Designing a minibinder against a DUF2442 domain-containing protein

The binder covers a patch of strands on the DUF2442 domain-containing protein from Rhodoplanes serenus, along with part of the neighboring C-terminal helix. Valine, leucine and isoleucine side chains give this surface its nonpolar character, with acidic and basic residues lying beside them. The structures and outcomes here are computed by a prediction model, not measured, and are presumably reasonable guesses.

Target sequence, possibly one domain of the protein: MTAGTLHIVAAEPVLHGVLKLTWDDGYEGIVDLRGIMAHGDIFTPLRDPASFKTVHVSPFGHSIYWGEEGDETVDFGCDRLRDLAEQQAALLARAS

Starting design, a helical minibinder of 65 residues: SLEFYLRLVEQSDDPVIIAYAYVAIKRLARLGSEEAVRRIQNRLPDFPPEIRRFARKIIREIRGQ

Backbone model:
């Protein structure tokens, strides 16, 4: 029986640097990557809007990635993305 | 609260805040709520094409389509 990590089943670009992700528990969250993308040469491929739109979900939902499967230029793990989505949503709800 | 997110859509110029609010509205609104749809639609002319496209998907989901 698989326990623990929830995996990504869908990734949809909303804006340059912003995704809607769906996890296998049915949760949908917005993840804003613009701050992360602003720093480091490794993120250069993501700074092009057309390249950003080519995001893929890995075959078992452990990550999202850009580039070729098996030769990814950039990727992010599903646990980190879930934490970001929930953290960012909680900050917005607290502003009420 | 659903009203909180509807007000964010009406008052914010930040497209990321709008996207967050749309996802929350879809989750919280009653299926078929034309009030939620109307309040989303009222602001759409103010937003860039990417946000309008995302909004249309949210509206279809609220309507059960």
């Amino acid at each position: 029986m698989t326990a623990g990590t929830l995996h990504i089943v869908a990734a949809e670009p909303v804006l340059h640097g912003v995704l809607k992700l769906t996890w296998d528990d049915g949760y949908e969250g917005i993840v804003d990557l613009r701050g992360i993308m602003a720093h480091g040469d490794i993120f250069t491929p993501l700074r092009d809007p057309a390249s950003f739109k080519t995001v893929h979900v890995s075959p078992f939902g452990h990550s999202i990635y850009w580039g070729e499967e098996g030769d990814e230029t950039v990727d992010f793990g599903c646990d980190r993305l879930r934490d970001l989505a929930e953290q960012q949503a909680a900050l917005l709800a607290r502003a009420s | 609260s659903l009203e909180f997110y509807l007000r964010l859509v009406e008052q914010s110029d930040d497209p990321v805040i709008i996207a967050y609010a749309y996802v929350a509205i879809k989750r919280l609104a009653r299926l078929g709520s034309e009030e939620a749809v109307r309040r989303i639609q009222n602001r759409l002319p103010d937003f860039p094409p990417e946000i309008r496209r995302f909004a249309r998907k949210i509206i279809r989901e609220i309507r059960g389509q």

Every mutation is in the binder, and each variant is made from, and compared with, the best design so far.

Phe4, in the binder's first helix, rests against the target's Ser96. Does Phe4Ile reduce binding to the target? No, predicted binding holds about level, and the starting design is kept. Isoleucine only grazes Ser96, while the binder's Leu8 loses contact with the target's Leu92 and its Tyr20 with Ile30. The aromatic ring seems dispensable at this edge of the site.

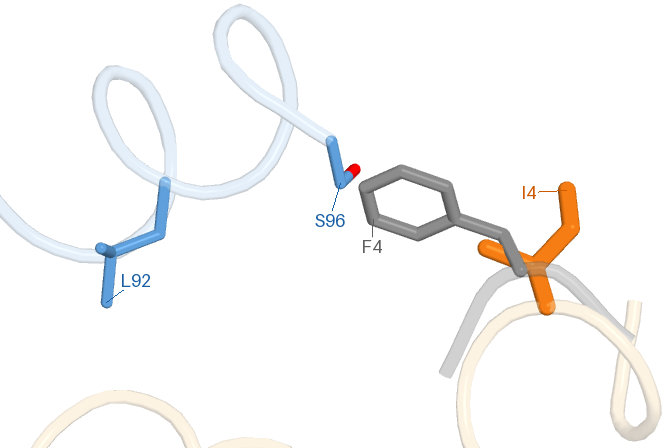
Phe4Ile near the target's Leu92 and Ser96, with the old side chain gray, the new one orange and target residues blue. Each close-up shows one of several predicted models, with close polar atoms joined by dashes; the discussion ignores those that don't recur across predictions.

Glu50, in the fourth helix, lies against the target's Leu15. Does Glu50Arg reduce the binder's affinity? Yes, predicted affinity falls sharply. Arginine finds no stable partner. The binder's Val16 moves from the target's Asp32 to Leu15, its Ile51 leaves Leu15, and its Phe54 leaves Val14. The longer, positively charged side chain may unsettle how the binder sits.

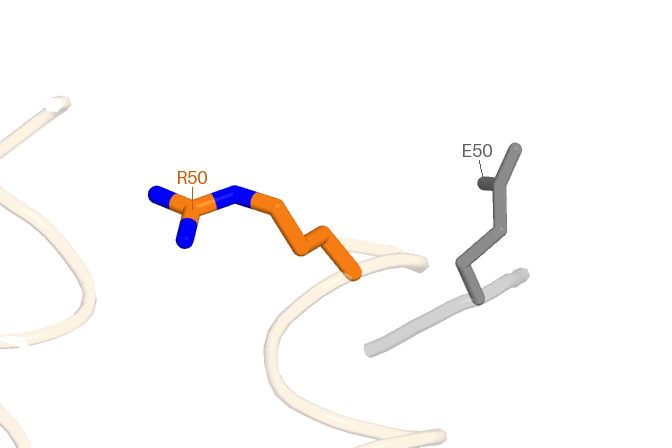
Glu50Arg, with the old binder superimposed on the new pose and no target residue near enough to draw.

Val23, in the second helix, sits on the target's strand residues Glu28 and Ile30. Does Val23Ala make this a weaker binder? Yes, it is predicted to be much weaker. The model cannot place the variant reliably. Removing two methyl groups probably leaves a gap over Ile30, where valine supplies a close nonpolar fit.

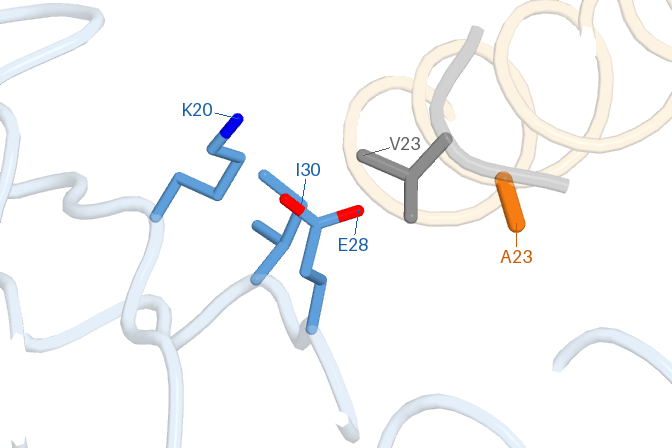
Val23Ala, superimposed on the earlier design's pose, with the target's Lys20, Glu28 and Ile30.

Would you expect Val23Arg, at that same contact with Glu28 and Ile30, to help the binder engage the target? No, it should hinder engagement greatly. Again no dependable bound arrangement emerges. Arginine could in principle pair with Glu28, but it is probably too long and polar for the space. Taken with alanine, this suggests a need for about valine's size.

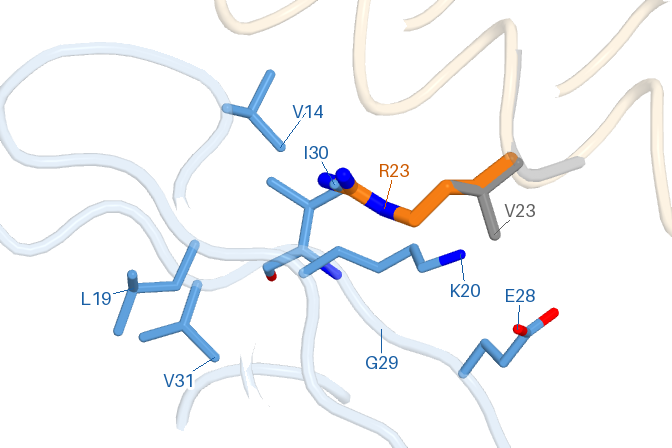
Val23Arg, superimposed on the earlier design's pose, among target residues including Lys20, Glu28 and Ile30.

One helical turn away, the binder's Ala19 also touches the target's Ile30. Is the Ala19Met version a better binder than the best design so far? No, it is predicted to be far poorer, and its position on the target is uncertain. Methionine is nonpolar like Ile30, but its length probably keeps the helix from settling against the strand.

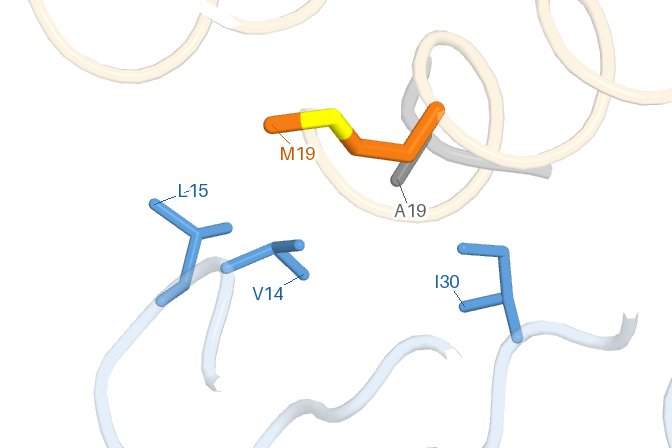
Ala19Met beside the target's Val14, Leu15 and Ile30.

Does Glu50Asp, which shortens the binder's side chain lying on the target's Leu15, reduce binding? No, computed binding stays about the same, and glutamate is retained. Aspartate still reaches Leu15 and keeps the negative charge, which may be why it is tolerated where arginine is not.

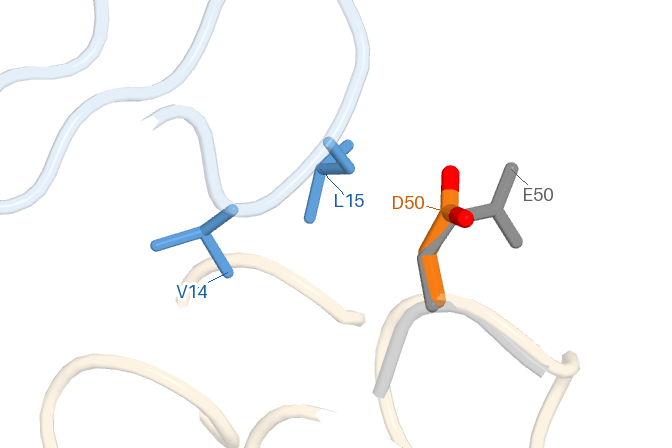
Glu50Asp beside the target's Val14 and Leu15.

Does Glu50Tyr, which puts an aromatic ring at that Leu15 contact, reduce affinity for the target? Yes, predicted affinity drops steeply, and the model settles on no trustworthy complex. Arginine and tyrosine both add bulk and remove the negative charge, so either effect could be responsible. Contact with an uncharged leucine does not itself explain a preference for acids.

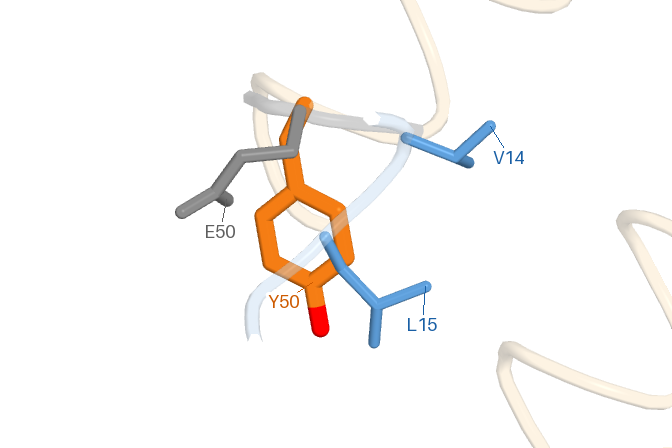
Glu50Tyr with the target's Val14 and Leu15.

Tyr5, in the first helix, just brushes Leu92 and Ala93 on the target's C-terminal helix. Does Tyr5Ile make this a weaker binder? Yes, far weaker in the prediction, with no clear placement on the target. Such faint contacts do not explain the loss. Tyrosine may support the binder's own fold, or the beta-branched isoleucine may suit this helix poorly.

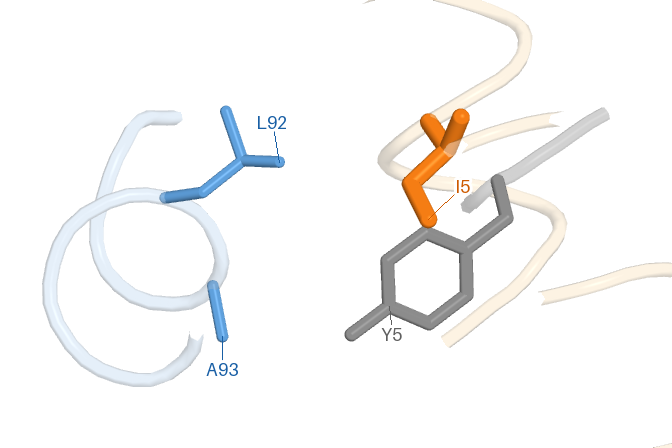
Tyr5Ile near the target's Leu92 and Ala93.

Arg27, in the binder's second helix, makes only glancing contact with the target's Glu28. Would you expect Arg27Asp to help engagement? No, it should hinder it severely. Aspartate places a negative charge close to Glu28, which already has the binder's Glu61 nearby. Repulsion, replacing the attraction of a positive side chain, is the likely cause.

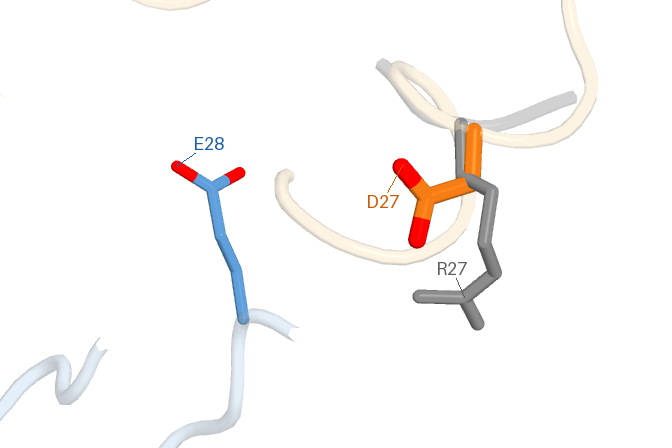
Arg27Asp next to the target's Glu28.

Val16, early in the second helix, rests on the target's Asp32. Does Val16Ile give a better binder than the best design so far? No, the prediction is for a much poorer one. Isoleucine contacts the target's Val18 and Arg34 in place of Asp32. Even one extra carbon may shift this end of the helix, and the new contacts evidently do not compensate.

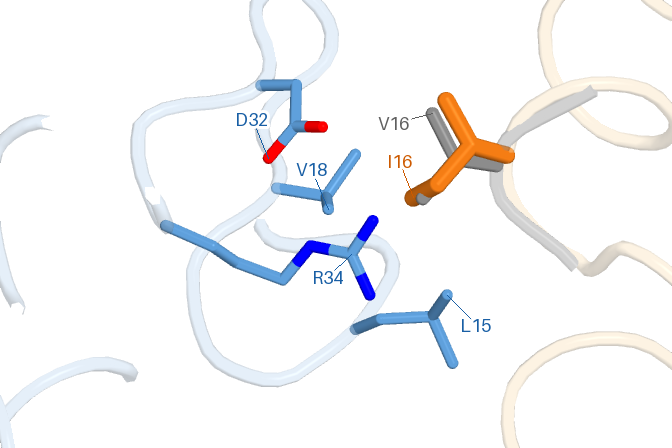
Val16Ile among the target's Leu15, Val18, Asp32 and Arg34.

Lys57, in the fourth helix, lies along the target's Glu12 and forms a salt bridge with it. Does Lys57Phe reduce binding? Yes, predicted binding is greatly reduced. Phenylalanine keeps no consistent contact with the target. A neutral ring cannot pair with a carboxylate, so the lost salt bridge is a plausible explanation.

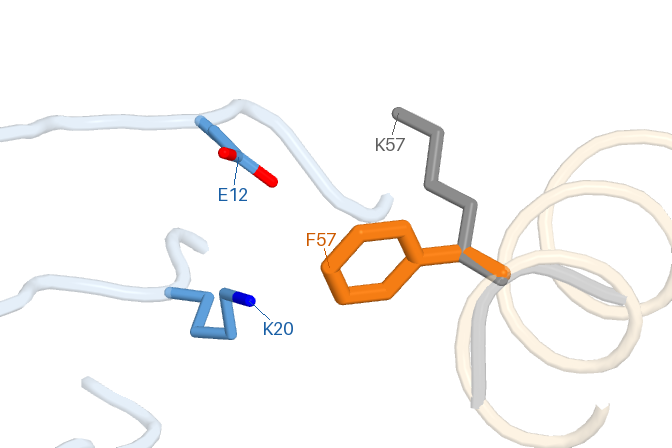
Lys57Phe near the target's Glu12 and Lys20.

Does Ala19Gly, which removes the binder's methyl group resting on the target's Ile30, reduce affinity? Yes, modelled affinity is far lower, and the variant cannot be positioned with confidence. Glycine gives up the nonpolar contact and tends to loosen helices. Since methionine also fares badly, the position seems to need a small side chain that still reaches Ile30.

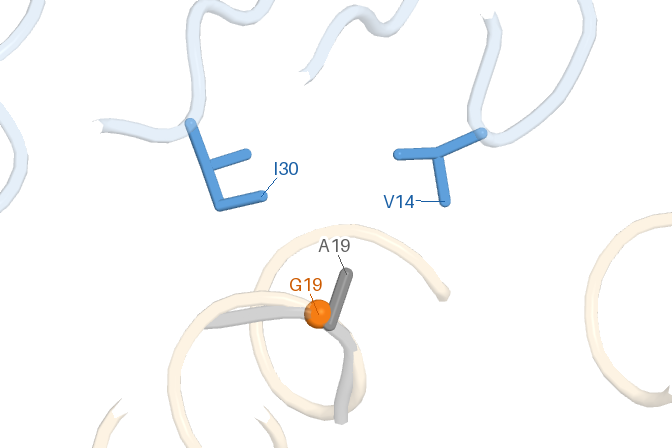
Ala19Gly beside the target's Val14 and Ile30.

Phe54, in the fourth helix, spreads across the target's Glu12, Val14, Lys20 and Ile30. Does Phe54His make this a weaker binder? Yes, it is expected to be much weaker. Histidine keeps only the Val14 contact, and the binder's Lys26 is no longer close to Lys20. The smaller, more polar ring probably covers this patch too poorly for any eased lysine repulsion to compensate.

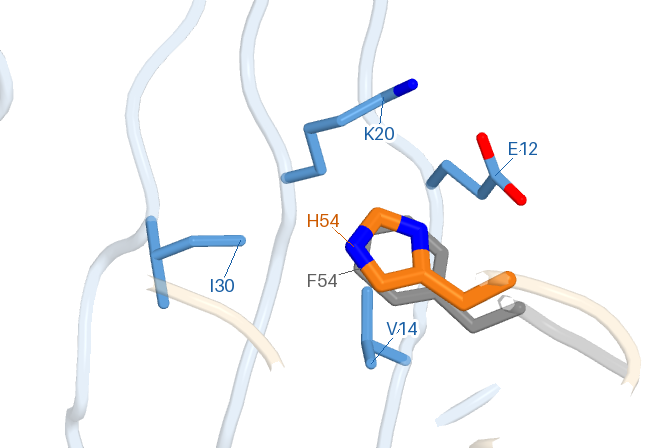
Phe54His with the target's Glu12, Val14, Lys20 and Ile30.

Ile25, in the second helix, has no lasting contact with the target. Would you expect Ile25Leu to help engagement? Yes, it should help, and this variant becomes the best design so far. Leucine makes no lasting contact either, but the binder's Arg27 gains a hydrogen bond to the backbone of the target's Glu28. The benefit is presumably indirect: leucine suits helices better than isoleucine and may adjust the binder's internal packing.

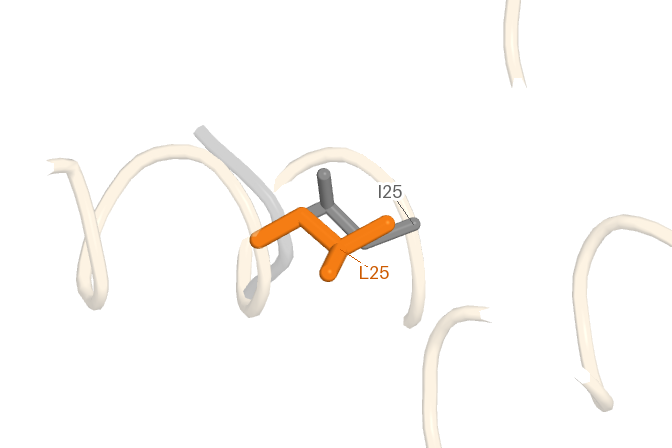
Ile25Leu, with no target residue close enough to be shown.

Tyr20, in the second helix, nestles among the target's Ile30, Gln88, Ala89 and Leu92, hydrogen bonding to Gln88 and to the Ile30 backbone. Is Tyr20Phe, added to Ile25Leu, a better binder than the best design so far? Yes, it is predicted to be better, and both mutations are carried forward. Phenylalanine loses the hydrogen bonds but keeps the same packing partners, while the binder's Ile51 leaves the target's Leu15. Burying a hydroxyl in this largely nonpolar pocket may cost more than its hydrogen bonds repay.

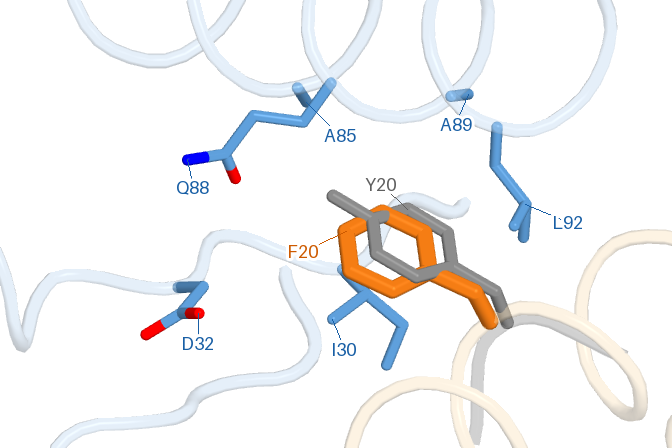
Tyr20Phe among target residues including Ile30, Gln88, Ala89 and Leu92.

In the design carrying Tyr20Phe/Ile25Leu, Phe54 rests on the target's Val14 and Lys20. Does Phe54Ile reduce binding? Yes, predicted binding falls heavily. Isoleucine holds no stable target contact, the binder's Glu61 loses a salt bridge with Lys20, and its Lys26 is again no longer near Lys20. With the histidine result, this suggests that the position needs both the reach and the nonpolar face of a phenyl ring.

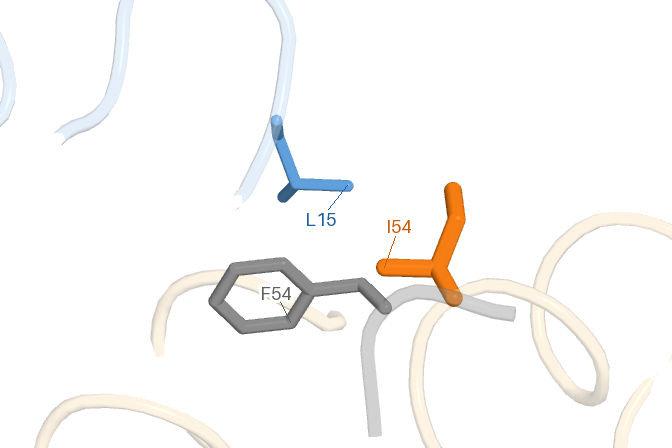
Phe54Ile, with the old binder superimposed on the new pose and the target's Leu15 drawn.

The best design overall is Tyr20Phe/Ile25Leu, predicted to bind far better than the starting design, with a confidently modelled interface.

Final sequence: SLEFYLRLVEQSDDPVIIAFAYVALKRLARLGSEEAVRRIQNRLPDFPPEIRRFARKIIREIRGQ

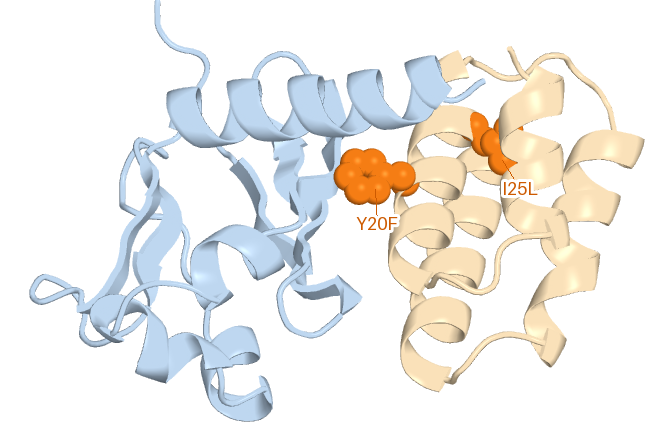
The final complex, with the target pale blue, the binder pale orange and the side chains of Tyr20Phe/Ile25Leu as orange spheres.

The predictions favor a binder whose second helix fits closely over the target's Ile30. That means alanine at binder position 19 and valine at 23, where both smaller and larger replacements fare badly, and valine over isoleucine at 16, beside Asp32. At 20 they prefer phenylalanine to tyrosine, bridging Ile30 and the target's C-terminal helix. The fourth helix contributes another phenylalanine, at 54, over Val14 and Lys20, for which neither histidine nor isoleucine substitutes.

Around this nonpolar center, the predictions favor positive side chains facing the target's acids: the binder's Lys57 at Glu12 and Arg27 at Glu28, which also pairs with the unmutated Lys26. Position 50 accepts glutamate or aspartate against Leu15. Away from the main contacts, leucine is preferred at 25 and tyrosine is worth keeping at 5, while 4 tolerates isoleucine. The changes to avoid are extra bulk at 16, 19, 23 or 50, gaps over Ile30, a smaller side chain at 54, an acid at 27 and loss of the positive charge at 57.